Mutations in a nanobody designed against a DUF5131 family protein

The target is a DUF5131 family protein from Alphaproteobacteria, and the sequence used may represent one domain of it. The binding site lies mainly across beta strands rich in aromatic and aliphatic residues, bordered by helix and loops.

Target sequence: MDSLQLPAAPHIWLGTSVEERDYIDRIDELRAVRAGVRFISFEPLLGAVGPTNLKGIHWAIVGGESGPQSRPIALKWVDEIKASCRKYGTAFFFKQWGGTNKRVTGRIYRGRTWDEYPSPLGQVGG

The binder is a 114-residue nanobody with this starting sequence: QVQLVESGGGLVQAEGSLRLSCLVSGDTSGFLEVGWYRQAPGKQREFVARIITDIFEQYADSVRGRFTISKDNSKKTLYLQMGSLQPEDTAVYYCRLGGLTSYWGQGTQVTVSS

The two are predicted to dock like this:
Amino acid sequence: MDSLQLPAAPHIWLGTSVEERDYIDRIDELRAVRAGVRFISFEPLLGAVGPTNLKGIHWAIVGGESGPQSRPIALKWVDEIKASCRKYGTAFFFKQWGGTNKRVTGRIYRGRTWDEYPSPLGQVGG
Amino acid sequence: QVQLVESGGGLVQAEGSLRLSCLVSGDTSGFLEVGWYRQAPGKQREFVARIITDIFEQYADSVRGRFTISKDNSKKTLYLQMGSLQPEDTAVYYCRLGGLTSYWGQGTQVTVSS
């Protein structure tokens, strides 16, 4: 463990990316590390993740891929993540649908924007 | 391997301004947080400002309204524009990249004289 982590652990935010089901083990890896805030970036969301254990995860960011070769994102994939966030009390932020013109596709998910944020100084569990 | 090099620190009078830079080199894929921290003599390292995935800028209350974090992805550089500097802003300023692990720079000294 790096010596620089000891005095500021409550102020440390750690995150990892989970683009689809094959990477869900990263959530377990993140949960095992001491941090003030643990967050998951489901970006770019490239496949279904399914119901996911978000215990000890304070923030989830979800977004589609953007740009000329962007791959599709499905509403059902976002719905599954949102349901997991509700079950575990994880803050939910929906960044963008993405695609080749993200200004047109926007960021309205089921009738609204979702800009939830975790507490800035979340408590370390345990 | 990732390396972070801070620059732009120095001695400045109260109410002055400085711009810190952090050049990031190496494989930065998978990093979701970039930020600035500082440590004054005899104190714990404290958070100053961060950007999360280009969507969320956060500032410590003590610097809100005076400091601005930004980044230039094409230059792989993180910036901290510091204005209205006060003696209590004196510290070593560190940049950080965060993911499953953390990388820190060596720090750059900022000294604000009254």

Residues are numbered sequentially along each chain, not by an antibody scheme. No binder described here has been made or tested, and all structures and binding effects are computed. Each mutant is built on and compared with the incumbent, the best design up to that point.

According to the structural model, I52E/G99N greatly decreases binding to the target. In the starting design, I52 of CDR2 rests against the target's W13, F39 and W59, while G99 of CDR3 only grazes target L14 and G15. The mutant cannot be placed reliably, so its contacts are unknown. Burying a carboxylate among aromatic rings is a plausible cost, although the asparagine may also contribute.

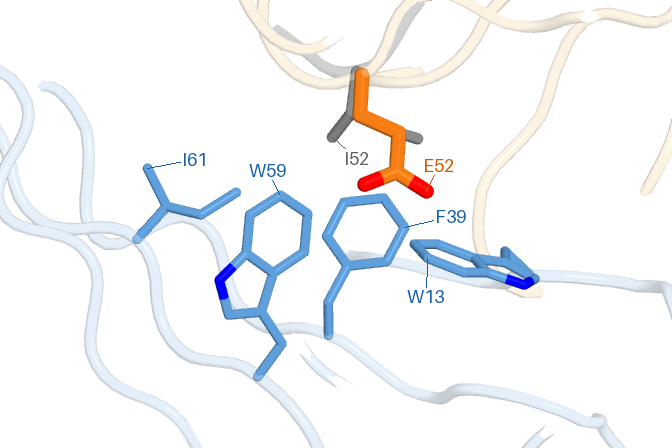
I52E near target W13, F39, W59 and I61, with the mutant laid onto the earlier pose and, as in all close-ups, the old side chain gray, the new one orange and target residues blue. These views use one predicted model apiece and draw its polar contacts as dashes; the text follows the consensus of the predictions, so the two can differ.

The Q58I/L100W mutant is predicted to perform worse than the incumbent. Binder Q58, in CDR2, lies against target W13. Binder L100, in CDR3, touches target T16 and L30 and forms a backbone-to-backbone hydrogen bond with G15. The mutant's placement is uncertain. Tryptophan may be too bulky for the leucine's space, but its effect cannot be separated from that of Q58I.

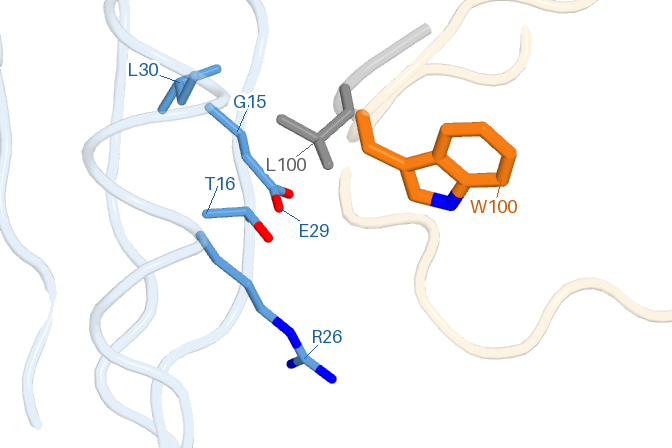
L100W with target G15, T16, R26, E29 and L30.

Following L32H/G99S, the binder is expected to bind about as strongly as before. L32, in CDR1, covers target G15, T16, F39 and S41, whereas histidine only brushes S17 and S41. Serine at binder position 99 stays as marginal to target L14 and G15 as glycine is. The contacts do not explain why giving up the leucine's packing costs so little. The starting design is retained.

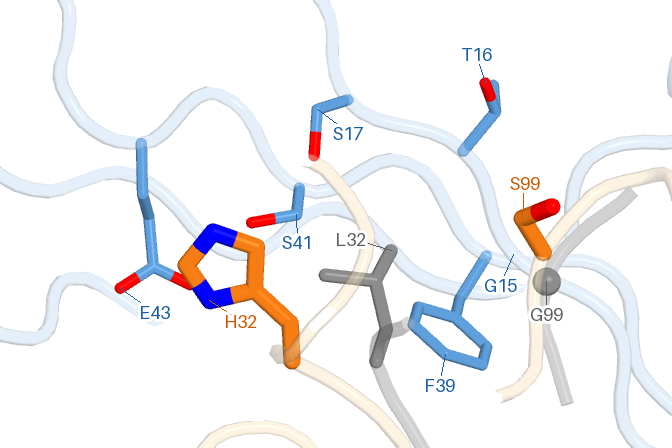
L32H and G99S with target G15, T16, S17, F39, S41 and E43.

R50K/S102D is expected to weaken the complex. R50, in CDR2, lies against target W13 and hydrogen-bonds to the backbone of target H11, while S102, in CDR3, has only a glancing contact with target L14. The model gives no dependable arrangement for the mutant. Lysine keeps the charge but lacks arginine's flat guanidinium group, which suits both an indole ring and a backbone carbonyl. The added aspartate could also be responsible.

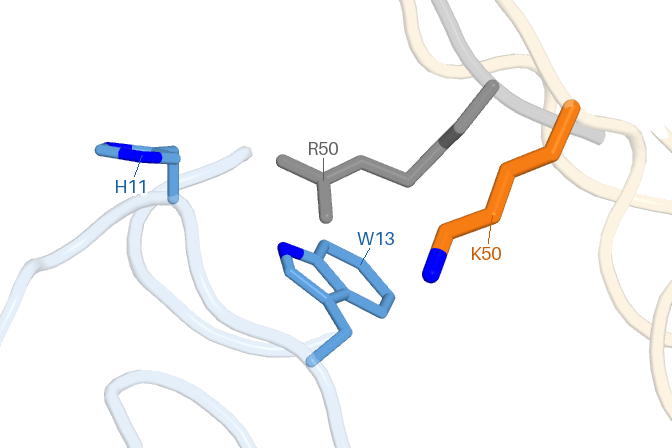
R50K with target H11 and W13.

Predicted affinity following L100R turns out higher. The leucine's contacts with target T16 and L30 and its backbone bond to G15 give way to a salt bridge between the arginine and target E29. The arginine also lies against target R26, bringing two positive charges close together. The gain suggests that the salt bridge outweighs this repulsion and the lost contacts. The L100R mutant becomes the incumbent.

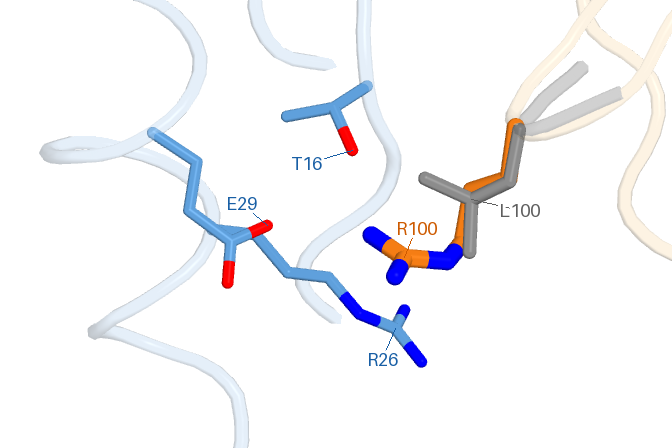
L100R with target T16, R26 and E29, the old binder laid onto the new pose.

In the model, L32W/E33I decreases binding. Tryptophan keeps the leucine's contacts with target G15, T16 and F39 and adds S41. Binder E33, in CDR1, has no persistent partner, while isoleucine there reaches target G15 and F39. The nanobody also repositions: its Y37 and R96 hydrogen-bond to the backbones of target H11 and W13, respectively, its F47 meets H11, and its Q58 leaves W13. More contacts thus need not mean a better fit, and accommodating the large indole may displace the binder unfavorably.

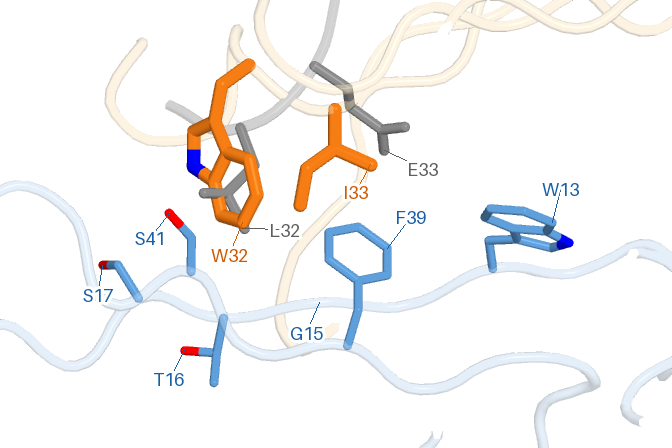
L32W and E33I with target W13, G15, T16, S17, F39 and S41.

The L32I/R100T mutant performs far worse than the incumbent in the prediction. The binder sits differently, with I32 retaining the leucine's partners and adding target S41. T100 touches and hydrogen-bonds to target R26 but cannot form the salt bridge to E29. Since packing at position 32 is preserved, the loss of that bridge is the likelier cause.

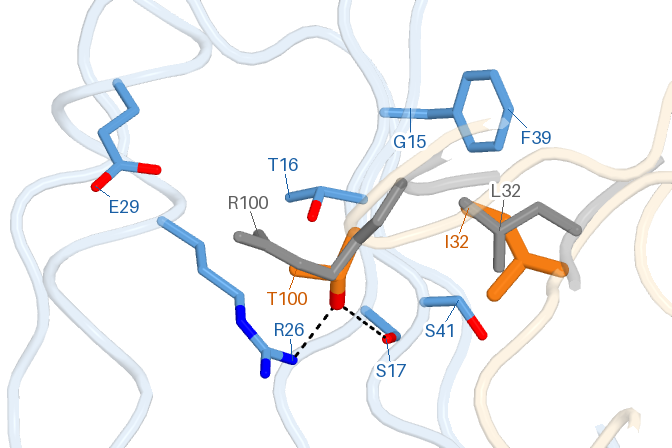
L32I and R100T with target G15, T16, S17, R26, E29, F39 and S41.

With L32I/I55V, modelled binding is about as strong as before, and the incumbent stays. I32 again contacts target G15, T16, F39 and S41. I55, in CDR2, nestles among target W59, I61, F93 and K95, and the shorter valine keeps all but I61 as the binder's position adjusts. These conservative exchanges appear tolerated together, which further implicates R100T in the preceding loss.

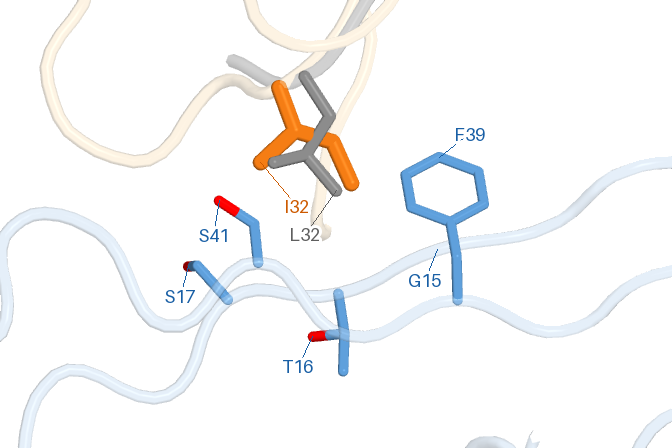
L32I with target G15, T16, S17, F39 and S41.

T53D/Q58L is expected to weaken the complex severely. In the incumbent, the backbone of CDR2 residue T53 hydrogen-bonds to target K95, and Q58 contacts target W13. No trustworthy pose emerges for the mutant. Aspartate might seem a good partner for lysine, but the existing bond needs no side chain, and target E43 nearby could repel a carboxylate. Q58L may equally play a part.

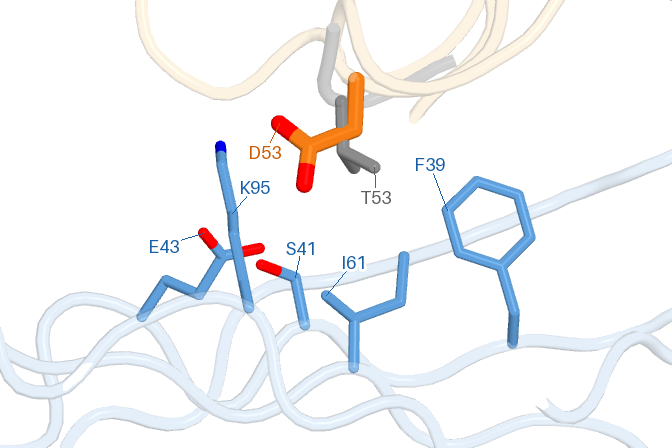
T53D with target F39, S41, E43, I61 and K95.

Computed affinity following D54I/R100K is much lower. Binder D54, in CDR2, makes only slight contact with target K95, and R100 bridges to target E29 beside R26. The mutant's binding mode is unresolved. Lysine may not reproduce the reach and geometry of arginine, and isoleucine may remove an electrostatic attraction to K95 or disturb the CDR2 turn.

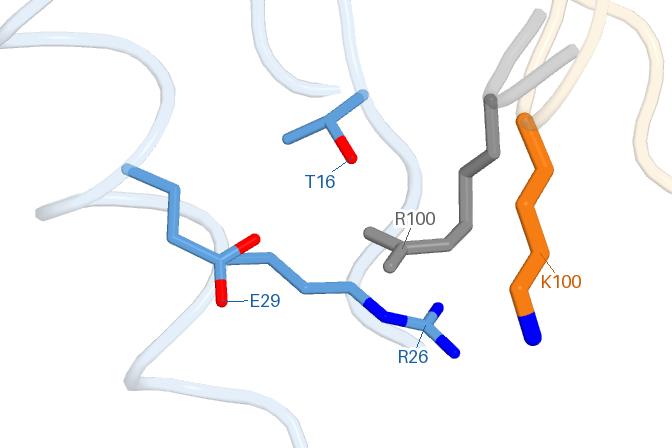
R100K with target T16, R26 and E29, the mutant laid onto the earlier pose.

The structural model indicates that T53A/G99S decreases binding. Alanine preserves the backbone hydrogen bond to target K95, and S99 skims target L14 as well as the G15 that glycine grazes. The nanobody moves, and its R100 gains contact with target T16. These small differences do not account for the decline, and neither mutation is tested alone.

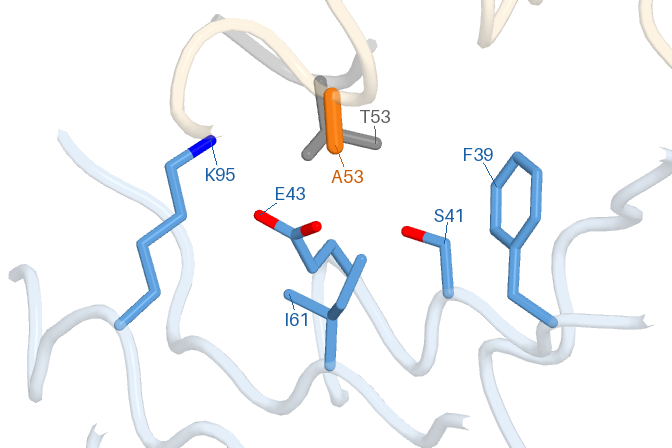
T53A with target F39, S41, E43, I61 and K95.

Against the target, the G30D/I55L mutant is predicted to fare worse than the incumbent. G30, in CDR1, lightly touches target S17, and aspartate finds no lasting partner. L55 keeps only target F93, losing W59, I61 and K95. In the altered pose, binder F56 trades target W13 for F93, binder F47 meets target H11, and R100 forms a backbone bond with target G15. Given the tolerance of valine, position 55 may prefer a beta-branched side chain, although replacing the flexible glycine could also matter.

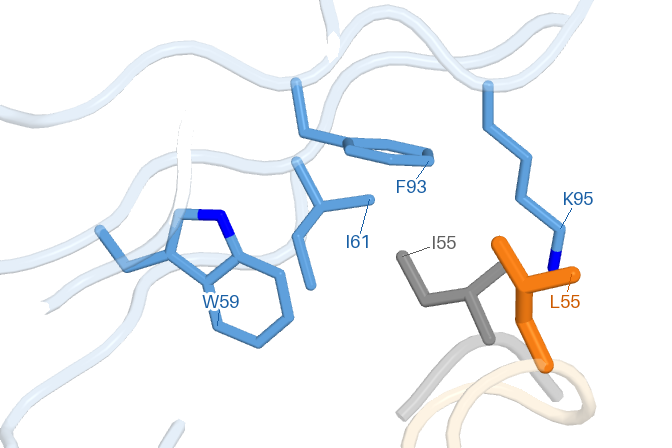
I55L with target W59, I61, F93 and K95.

After Q58K/R100Y, the binder is expected to bind far more weakly. The mutations replace the glutamine against target W13 and the arginine paired with target E29, and the model cannot settle on a placement. Tyrosine cannot supply the salt bridge, and lysine adds a charge beside the binder's own R50 on the same target tryptophan. Either could contribute.

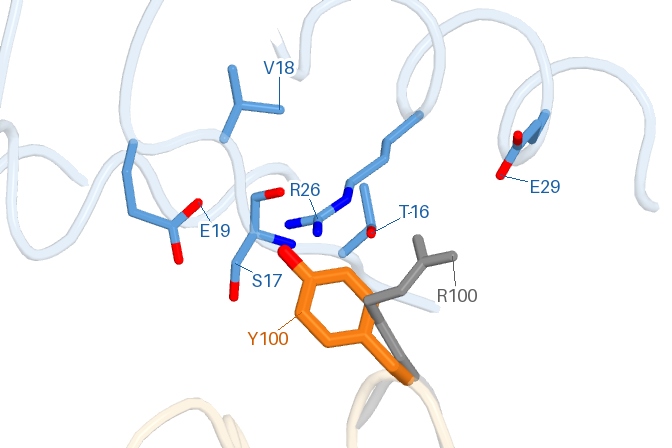
R100Y with target T16, S17, V18, E19, R26 and E29, the mutant laid onto the earlier pose.

L32S/R50F is expected to weaken the complex. The binder is displaced, and S32 retains target F39 but not G15 or T16. F50 still lies against target W13 but cannot make the hydrogen bond that arginine donates, in this incumbent, to the W13 backbone. Reduced packing and the missing polar anchor are both plausible causes.

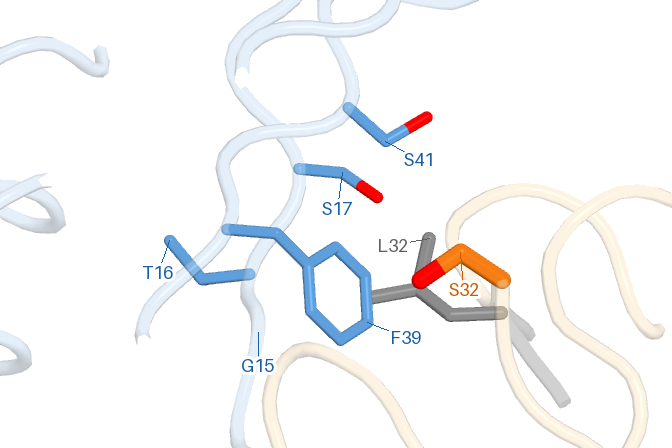
L32S with target G15, T16, S17, F39 and S41.

Predicted affinity following F56K is essentially unchanged, and the mutation is not carried forward. F56, in CDR2, contacts target W13, W59 and Y117. With some movement of the binder, lysine keeps both tryptophans and loses the tyrosine. Its methylene chain and positive charge both suit indole rings, which suggests why an aromatic residue is dispensable here.

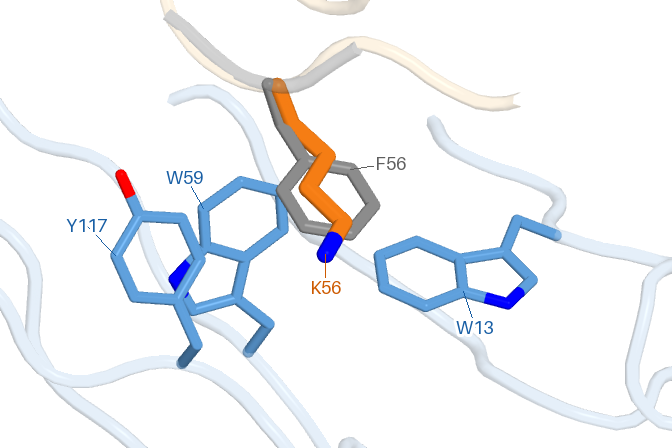
F56K with target W13, W59 and Y117.

According to the model, T53A/F56L increases binding. A53 maintains the backbone bond to target K95, and L56 keeps the phenylalanine's contacts with target W13, W59 and Y117. Binder I55 gains target Y117, while binder I52 loses W13. The smaller side chains may let CDR2 settle more comfortably on the aromatic surface. T53A also occurs in an earlier, unfavorable pair, so neither mutation can be credited alone. Both enter the incumbent.

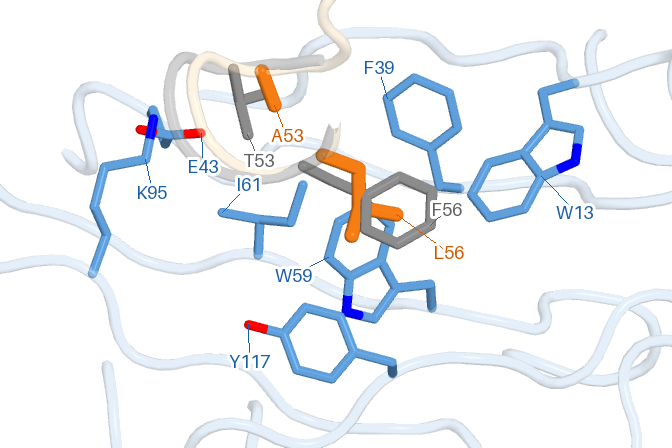
F56L and T53A with target W13, F39, E43, W59, I61, K95 and Y117.

The E33I/R100L mutant is predicted to outperform the incumbent. Isoleucine replaces a glutamate that lacks a stable partner and contacts target W13 and F39. By this stage R100 still lies against the like-charged target R26 but no longer shows its bridge to E29. The restored leucine contacts target L30, and the backbones of binder G99 and L100 both hydrogen-bond to target G15. As the binder reseats, its I52 regains target W13. Added hydrophobic packing, backbone pairing and relief of repulsion probably act together, and both mutations are kept.

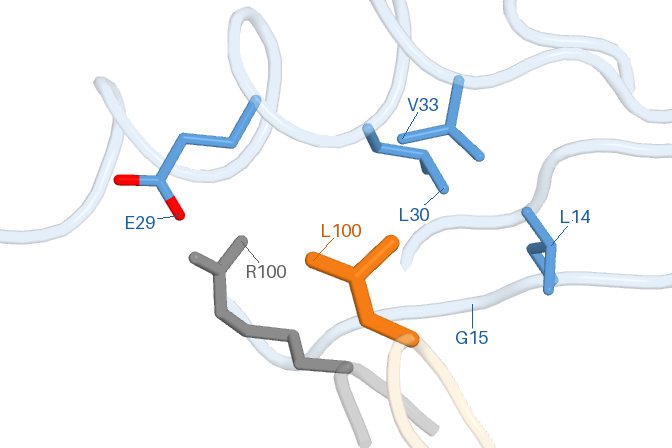
R100L with target L14, G15, E29, L30 and V33, the old binder laid onto the new pose.

Following L32N/L56W, modelled binding is much weaker. N32 hydrogen-bonds to target S17 and keeps F39 but gives up G15, T16 and S41. W56 adds target P118 to the leucine's W13, W59 and Y117. The binder changes position, bringing its I33 to target L14 and its L100 to target E29. The new contacts evidently fail to compensate, perhaps because the tryptophan crowds CDR2 or the asparagine leaves the strand surface poorly covered.

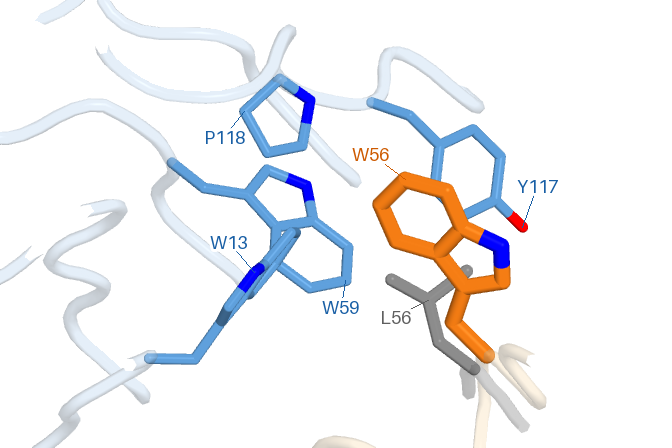
L56W with target W13, W59, Y117 and P118.

R50K is expected to weaken the complex. Arginine hydrogen-bonds to the backbone of target H11 and lies against W13, whereas lysine scarcely reaches either. The backbone bonds from binder G99 and L100 to target G15 also disappear. This single mutation shows that positive charge alone is insufficient in the model, and suggests that the guanidinium group helps hold the nanobody in register as far away as CDR3.

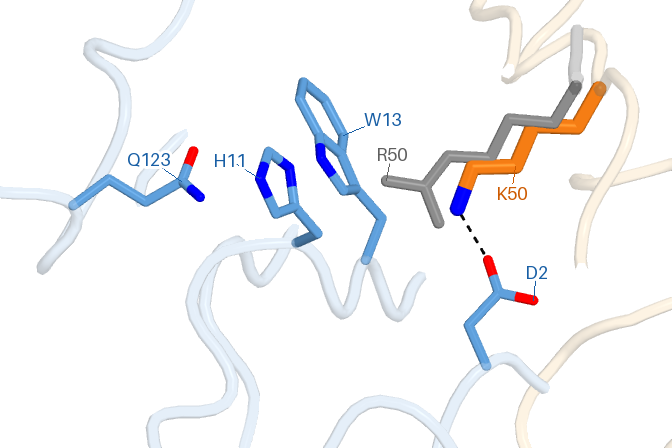
R50K with target D2, H11, W13 and Q123.

The best design overall carries E33I/T53A/F56L, with position 100 returned to leucine. It is predicted to bind far better than the starting design, and its interface is modelled with confidence.

Final sequence: QVQLVESGGGLVQAEGSLRLSCLVSGDTSGFLIVGWYRQAPGKQREFVARIIADILEQYADSVRGRFTISKDNSKKTLYLQMGSLQPEDTAVYYCRLGGLTSYWGQGTQVTVSS

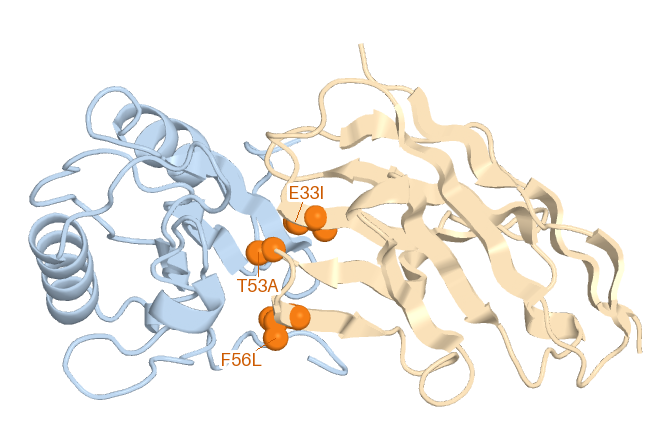
The whole final complex, with the target pale blue, the binder pale orange and side chains that differ from the start as orange spheres.

The predictions favor a binder that covers the target's aromatic strand surface with medium-sized aliphatic side chains. Binder I33 and I52 cover target W13 and F39, and L32 lies over G15, T16, F39 and S41, although position 32 tolerates isoleucine or histidine in some pairings. Position 55 suits isoleucine, or possibly valine, in the hollow around target W59, I61, F93 and K95. Position 56 suits leucine against target W13, W59 and Y117 and needs no aromatic ring.

The favored polar anchors engage the target's backbone or use the binder's own. Binder R50 bonds to the backbone of target H11 while lying against W13, and should remain arginine. Alanine suffices for the backbone bond from position 53 to target K95, and G99 and L100 pair with target G15. Arginine at position 100 helps when it bridges to target E29, but leucine against target L30 is part of the best combination. Binder Q58 also contacts target W13, and framework R64 bonds to the backbone of target V124.

The predictions disfavor lysine at position 50. With less certainty, because the mutations come in pairs, they also disfavor acidic residues at 52 and 53, tryptophan at 32, 56 or 100, small polar residues at 32, leucine at 55, threonine, lysine or tyrosine at 100, and replacement of Q58.